The target is the regulatory protein RecX from Bacteroidota.

Target sequence: MPKQLTPEKALDRAQWLCSQSEKCISDIKLKLTQWGIEPNEKQRIIDSLIADGFINEDRFAQTYARDKARFSKWGPRKIEIALRAKRINTETIEKALSCIQNIMSSDNLFEILSKKAKTVRYKDVYDLKSKLLRFGVSRGFDYGEVLNATEKIITHK

Starting minibinder: MSERKKLLVEIVEVFKKYGKTEEAYKKAKKIVKKYLKKEGYDSNDEEFIEQFINLGSNMYKLAEKHGWTIEDLKKR

The predicted pose of the binder on its target:
């Protein structure tokens, strides 16, 4: 992309990006900075995008959370950390996480860990348990829930 | 052109033909449901459906602002 755009061209390009996939304010601000837009014009463009419905952070956060949970198999903590990194506020994050609770079910976690157990190399049952615990926590699932699901897998359900 | 962009352009085509009417939204919803089913997604995921309709509506808004035809959108 060109490094410098006029504010008018930057608005048009930002609107086009927002029509391709949901965007958050912080990601568009980064683009505007990369395009050389001055701070006062940057804010004006963001306000226009919000007012005209091109940006909606509730919509973005809910879409992001759903996609990460469904397709990337992320747990709620990993999703929360990613949304905080995108400067999404706490209330919006909590709403997005509540909207995906059915995807975050204990049965879904059990399936995710069971699939991992079929592919992971391990020396003994203790090694398998350790690897499943690390895997589940690293994907953002609650330690207690990962432990419960891992115990079920190990005791052969 | 990606399958995602083809879907969005088809939604724009509906809005260009029928305007932003309740009939147009019903038609757009059917198009998105067909796409979701073909791509292996849950075609009854109302939030996913609304996501695509919102994206298509924004693309339609831009197309009307700039006078873009469907062929113009396909080339972008």
């Amino acid at each position: 992309m060109p490094k410098q755009l006029t504010p008018e061209k930057a608005l048009d390009r930002a609107q086009w990006l927002c029509s391709q996939s949901e965007k958050c304010i912080s990601d568009i601000k980064l683009k505007l900075t990369q395009w050389g837009i001055e701070p006062n014009e940057k804010q004006r463009i963001i306000d226009s995008l919000i007012a005209d419905g091109f940006i909606n952070e509730d919509r973005f956060a809910q879409t992001y959370a759903r996609d990460k949970a469904r397709f990337s198999k992320w747990g709620p903590r990993k999703i929360e950390i990613a949304l905080r990194a995108k400067r999404i506020n706490t209330e919006t994050i909590e709403k997005a996480l509540s909207c995906i609770q059915n995807i975050m079910s204990s049965d879904n976690l059990f399936e995710i860990l069971s699939k991992k157990a079929k592919t992971v190399r391990y020396k003994d049952v203790y090694d398998l348990k350790s690897k499943l615990l690390r895997f589940g926590v690293s994907r953002g699932f609650d330690y207690g829930e990962v432990l419960n699901a891992t115990e079920k897998i190990i005791t052969h359900k | 052109m990606s399958e995602r962009k083809k879907l969005l352009v088809e939604i724009v085509e509906v809005f260009k033909k029928y305007g932003k009417t309740e009939e147009a939204y019903k038609k757009a919803k059917k198009i998105v449901k067909k796409y979701l089913k073909k791509e292996g997604y849950d075609s009854n995921d109302e939030e996913f459906i609304e996501q695509f309709i919102n994206l298509g509506s924004n693309m339609y808004k831009l197309a009307e602002k700039h006078g873009w035809t469907i062929e113009d959108l396909k080339k972008r």

All structures and binding outcomes here were computed, not measured.

## Candidate 1

Leucine replaced both Tyr41, which lay against the target's Phe71, and Glu47, which grazed its Arg66, while glutamine replaced Arg76, which rested on its Trp16. The set was predicted to be tolerated, and the starting design remained the parent. Leu41 and Gln76 kept the old contacts, and Leu47 packed against the target's Gln62 and Arg66 without evident benefit.

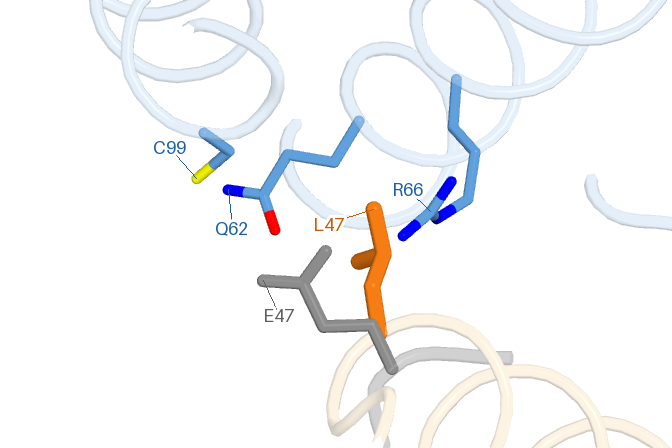
Leucine in place of Glu47 near the target's Gln62, Arg66 and Cys99, with the old side chain gray, the new one orange and the target blue. Each close-up shows one of several predicted models, with close polar atoms joined by dashes; some don't hold up in repeat predictions, and the text doesn't count them.

## Candidate 2

Aspartate went in place of Glu47, at the fringe of the target's Arg66. Predicted binding was essentially unchanged, so the parent stayed. Asp47 formed a salt bridge with Arg66, but exposed ion pairs compete with water and may add little.

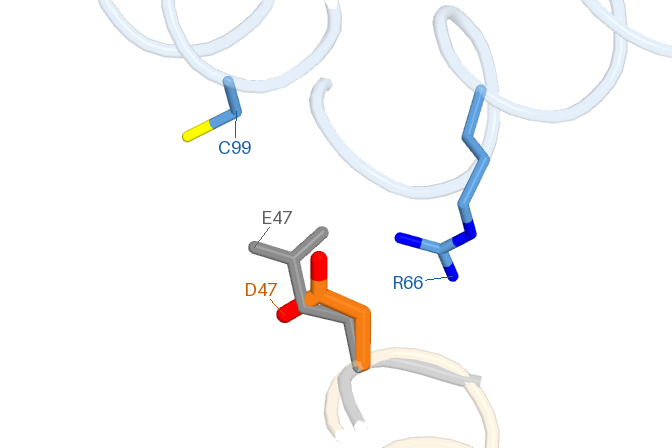
Aspartate in place of Glu47, with the target's Arg66 and Cys99.

## Candidate 3

Isoleucine replaced Leu62, which packed from helix 3 against the target's Gln15, Trp16 and Phe54. Predicted binding was stronger, and this became the parent. Ile62 kept Gln15 and Trp16 but lost Phe54 in this model, so the contacts alone did not explain the gain.

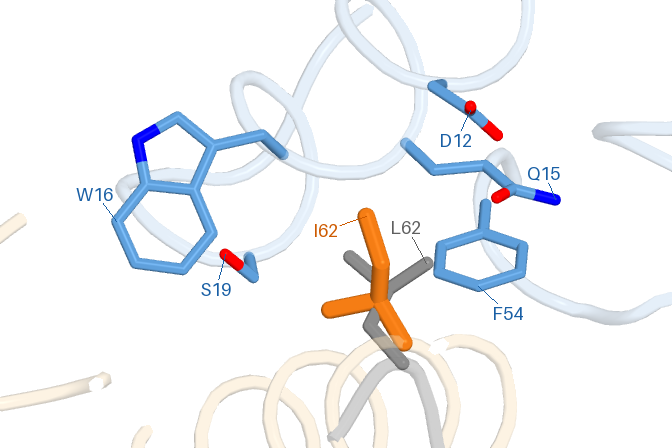
Isoleucine in place of Leu62, with the target's Asp12, Gln15, Trp16, Ser19 and Phe54.

## Candidate 4

Leucine replaced Lys61, methionine Lys65, and asparagine His66. Lys61 had touched the target's Phe54 and hydrogen-bonded to its Asp52 backbone. Lys65 had paired with the target's Asp12 and bonded to Gln15, and His66 had also bonded to Asp12. The combination was predicted to be severely damaging and was dropped. No reliable binding arrangement emerged. Disrupting this polar network was a plausible cause, though no single substitution could be blamed.

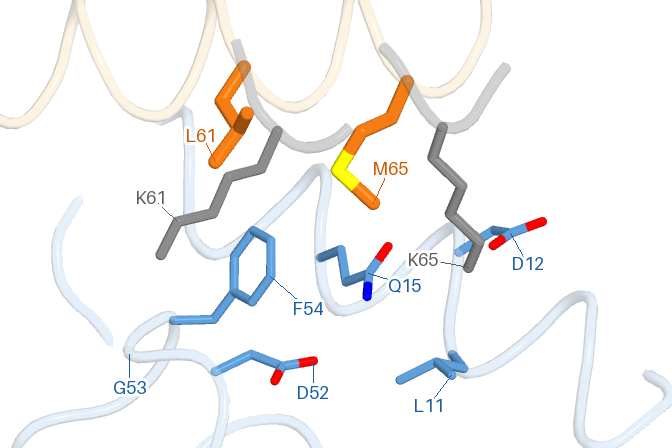
Leucine and methionine in place of Lys61 and Lys65, with the target's Asp12, Gln15, Asp52 and Phe54 among the residues drawn.

## Candidate 5

Isoleucine took the place of Asn54, a helix 3 residue lying against the target's Arg59. The substitution was predicted to be advantageous and was carried forward. Ile54 kept that contact, and its nonpolar surface probably suited the arginine's aliphatic stem. Elsewhere, the binder's Arg4 left the target's Gln20 for Asp67, Leu8 met Gln20, and the Gly40 backbone bonded to Arg70, while salt bridges from binder residues 45 and 47 to Arg70 and Arg66, respectively, disappeared.

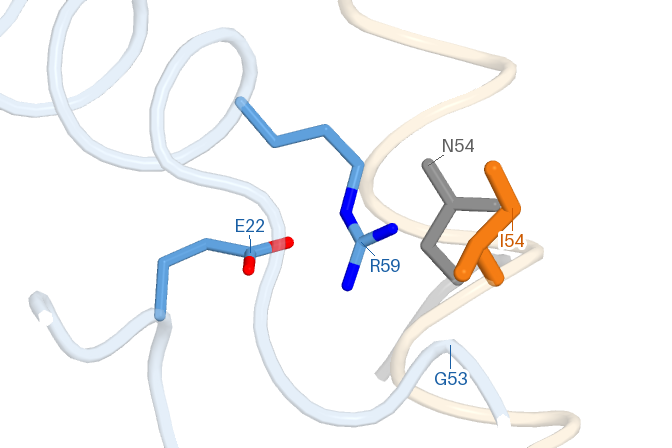
Isoleucine in place of Asn54, with the target's Glu22, Gly53 and Arg59.

## Candidate 6

Serine replaced Asp45, a loop residue salt-bridged to the target's Arg66. This was predicted to be tolerated, leaving the parent in place. Ser45 made no lasting contact, but the binder's Gln51 bonded to Arg66, perhaps compensating.

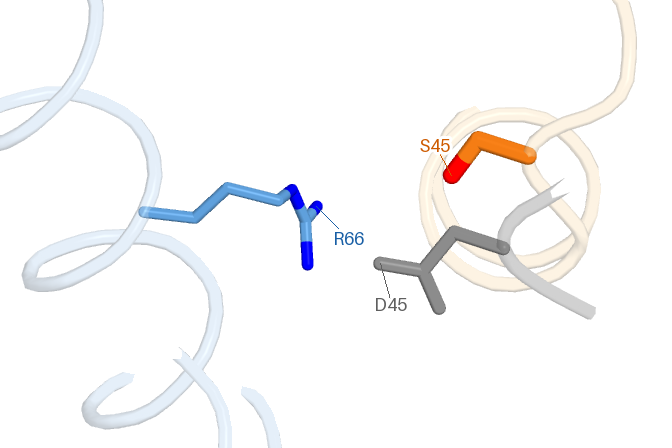
Serine in place of Asp45, with the target's Arg66.

## Candidate 7

Valine replaced Glu39, a helix 2 residue with no persistent target contact. Predicted binding held level, and the parent was retained. Val39 likewise stayed clear of the target, which probably explained the indifference.

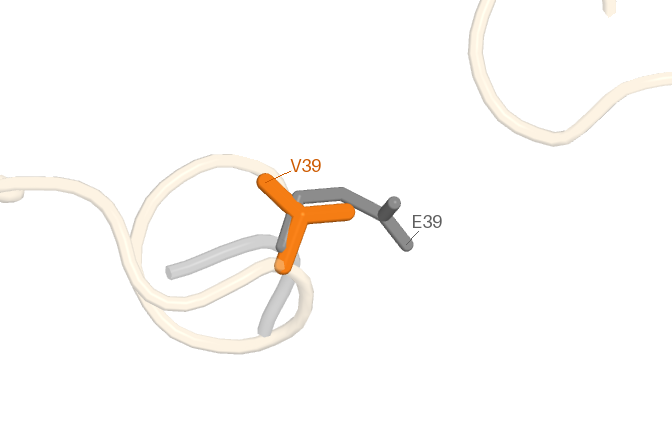
Valine in place of Glu39, with the old binder overlaid on the new pose and no target residue close enough to draw.

## Candidate 8

Glutamate replaced Leu8, which touched the target's Gln20, lysine replaced the noncontacting Glu39, and tyrosine replaced Asn58. That asparagine had nestled against the target's Ser19 and Phe54 and bonded to the Gly53 backbone. Predicted binding was far weaker, and the candidate was discarded. Its placement on the target was uncertain. Crowding by Tyr58 or the new charges could have been responsible.

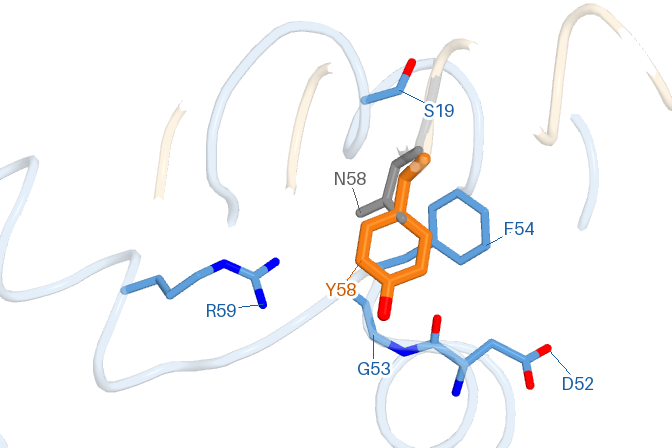
Tyrosine in place of Asn58, overlaid on the parent's pose near the target's Ser19, Gly53 and Phe54.

## Candidate 9

Phenylalanine alone went in place of Asn58, between the target's Ser19, Gly53 and Phe54. It was predicted to be damaging and was not kept. Phe58 touched the same residues but could not make the hydrogen bond, and the binder's Lys61 lost hold of the target's Asp52 and Phe54. The rigid ring may have been too bulky.

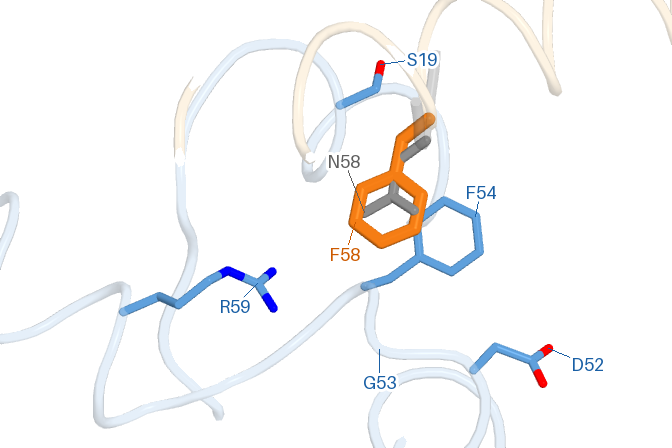
Phenylalanine in place of Asn58, near the target's Ser19, Asp52, Gly53 and Phe54.

## Candidate 10

Glutamine replaced Arg4, and tryptophan replaced both Tyr41 and Leu55. Arg4 and Tyr41 had engaged the target's Asp67, Tyr41 also touching Arg70 and Phe71, while Leu55 had lain on Ser19, Ser21 and Glu22. Predicted binding fell sharply, so the parent stood. The complex could not be modelled with confidence, leaving lost polar contacts and added bulk as inseparable suspects.

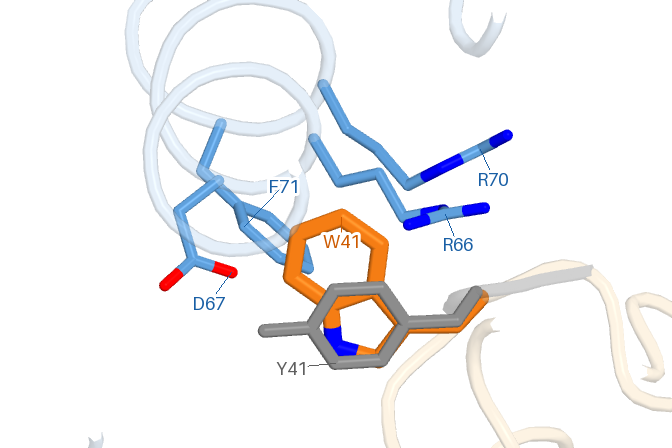
Tryptophan in place of Tyr41, overlaid on the parent's pose with the target's Arg66, Asp67, Arg70 and Phe71.

## Candidate 11

Tyrosine replaced Asp45, the loop partner of the target's Arg66. The change was predicted to be tolerated and was not adopted. Tyr45 found no stable partner, while the binder's Asp42 paired with the target's Arg70 and other contacts reshuffled. As with serine, the original salt bridge appeared dispensable.

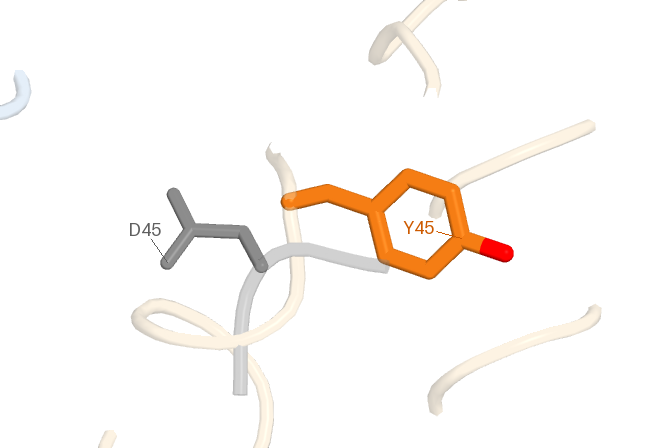
Tyrosine in place of Asp45, with the old binder overlaid on the new pose and no target residue close enough to draw.

## Candidate 12

Arginine went in place of Asn58, beside the target's Ser19, Gly53 and Phe54. Predicted binding was much weaker, and the parent was kept. No dependable pose was found. A long, charged side chain probably fitted poorly in this partly nonpolar site near the target's Arg59.

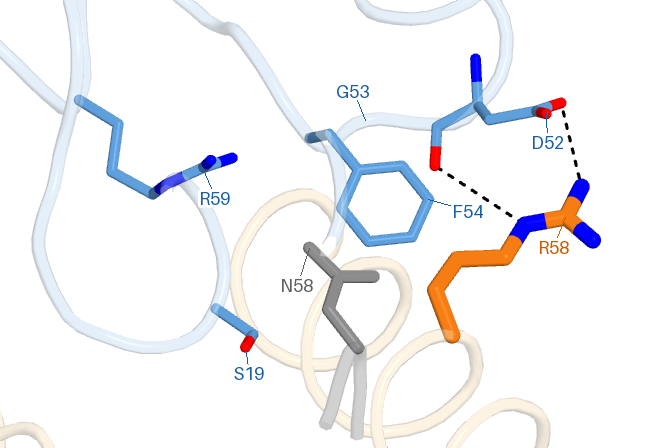
Arginine in place of Asn58, near the target's Ser19, Gly53, Phe54 and Arg59.

## Candidate 13

Isoleucine replaced Arg4, methionine Phe48, and leucine Ile54. The old residues had engaged the target's Asp67, its Thr63 and Arg66, and its Arg59, respectively. Together these were predicted to be strongly damaging and were rejected. The binder shifted, putting Ile4 on the target's Glu22 and Thr63, Met48 on Asp58 and Arg59, and Leu54 on Asp52 and Gly53. The original side chains may collectively have held the binder in register.

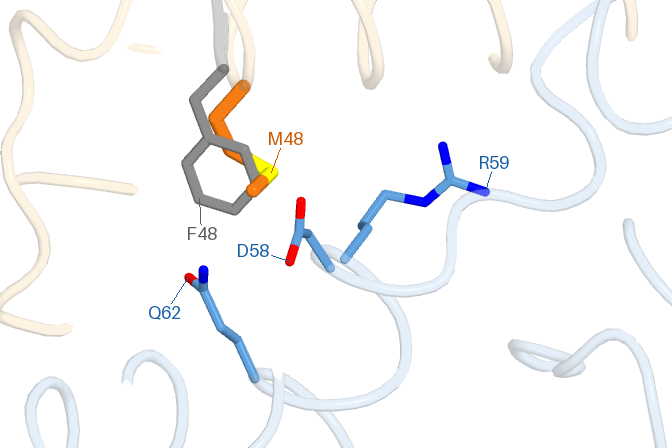
Methionine in place of Phe48, with the old binder overlaid on the new pose near the target's Asp58, Arg59 and Gln62.

## Candidate 14

Tyrosine replaced Phe48, which lay on the target's Thr63 and Arg66. Arginine replaced Ile54, which rested on Arg59, and isoleucine replaced Lys65, the partner of Asp12 and Gln15. Predicted binding was weaker, and the parent remained. Tyr48 packed on the target's Arg66 and Arg70 and bonded to Asp67. Arg54 paired with Glu22 but sat close to the like-charged Arg59, and Ile65 lost contact. Repulsion and the missing lysine may have outweighed the new bonds.

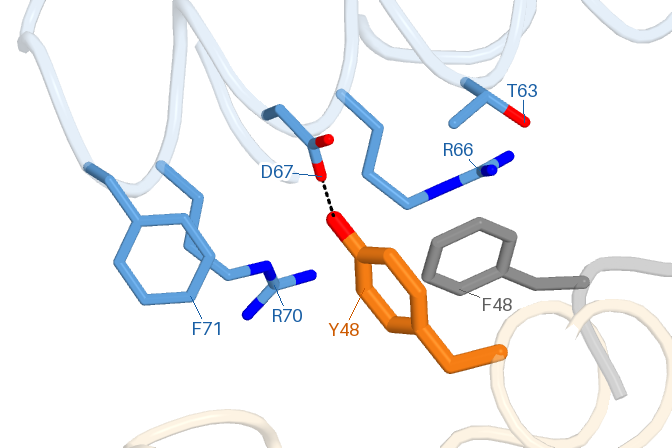
Tyrosine in place of Phe48, with the target's Thr63, Arg66, Asp67, Arg70 and Phe71.

## Candidate 15

Aspartate replaced Leu73, which packed from helix 4 onto the target's Trp16. This was predicted to be damaging and was set aside. Asp73 did not engage the target, and the binder's Met59 also lost Trp16, suggesting that a charge had loosened the hydrophobic cluster around that ring.

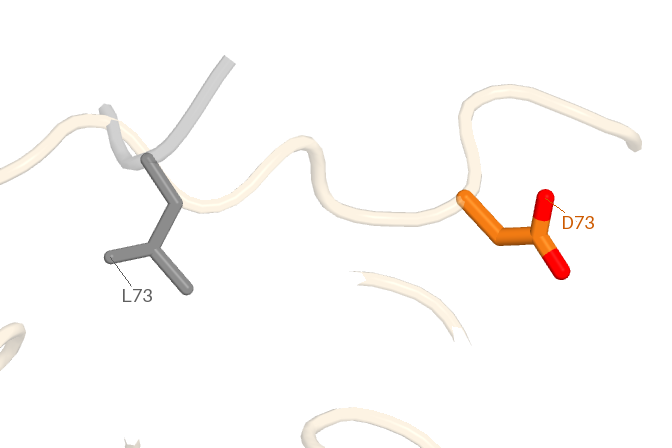
Aspartate in place of Leu73, with the old binder overlaid on the new pose and no target residue close enough to draw.

## Candidate 16

Asparagine replaced Gln51, leucine Asn58, and methionine Ile62. Gln51 had touched the target's Arg59 and bonded to Gln62 and Thr63. Asn58 had met Ser19, Gly53 and Phe54, and in this parent Ile62 lay on Gln15, Trp16 and Phe54. The combination was predicted to be advantageous and became the parent. Asn51 kept Arg59 and Gln62, while Leu58 and Met62 packed on their predecessors' partners. The binder's His66 gained a bond to the target's Asp12, and Lys61 lost its bond to Asp52. Better nonpolar filling around Phe54 was plausible, but no substitution was tested alone.

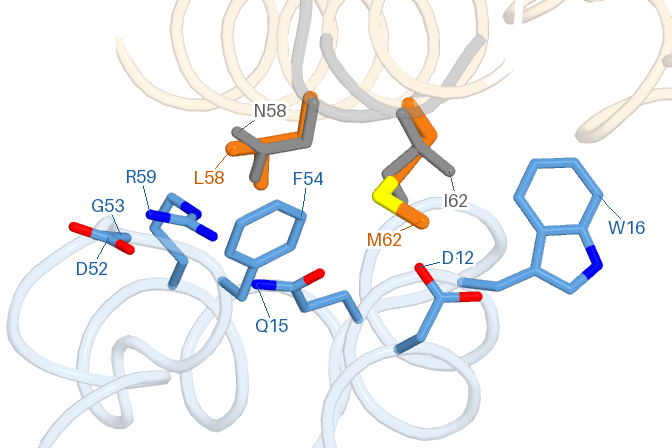
Leucine and methionine in place of Asn58 and Ile62, with the target's Gln15, Trp16, Gly53 and Phe54 among the residues drawn.

## The resulting design

Candidate 16 was the best overall, with far stronger predicted binding than the start and a confidently modelled interface. It carried Asn51, Ile54, Leu58 and Met62.

Final sequence: MSERKKLLVEIVEVFKKYGKTEEAYKKAKKIVKKYLKKEGYDSNDEEFIENFIILGSLMYKMAEKHGWTIEDLKKR

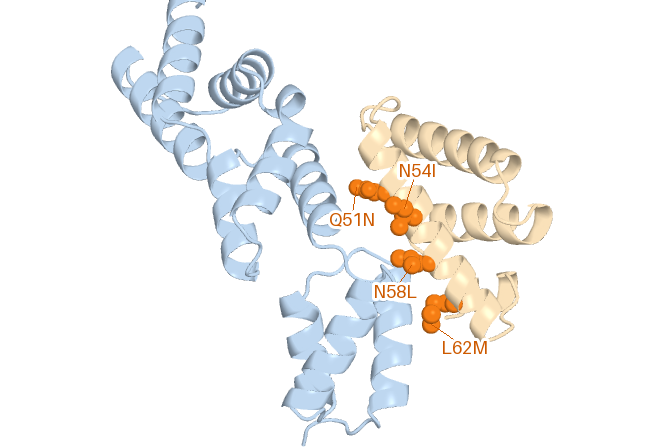
The whole final complex, with the target pale blue, the binder pale orange and side chains differing from the start as orange spheres.

## What the target wants

The predictions favored a largely nonpolar face on helix 3: isoleucine at 54 against the target's Arg59, and moderately sized hydrophobic residues at 55, 58, 59 and 62 over its Ser19, Trp16 and Phe54. The binder's Trp68 and Leu73 completed the cover on Trp16, and its Phe48 lay on Thr63 and Arg66.

The best model also retained polar contacts at either end, with Lys65 and His66 at the target's Asp12, and Arg4 and Tyr41 at its Asp67, though these were only altered in combination. Binder positions 39, 45 and 47 accepted the substitutions tried. The predictions disfavored aromatic rings or arginine at 58 and aspartate at 73, and, less certainly, a positive charge at 54 or the loss of Lys65.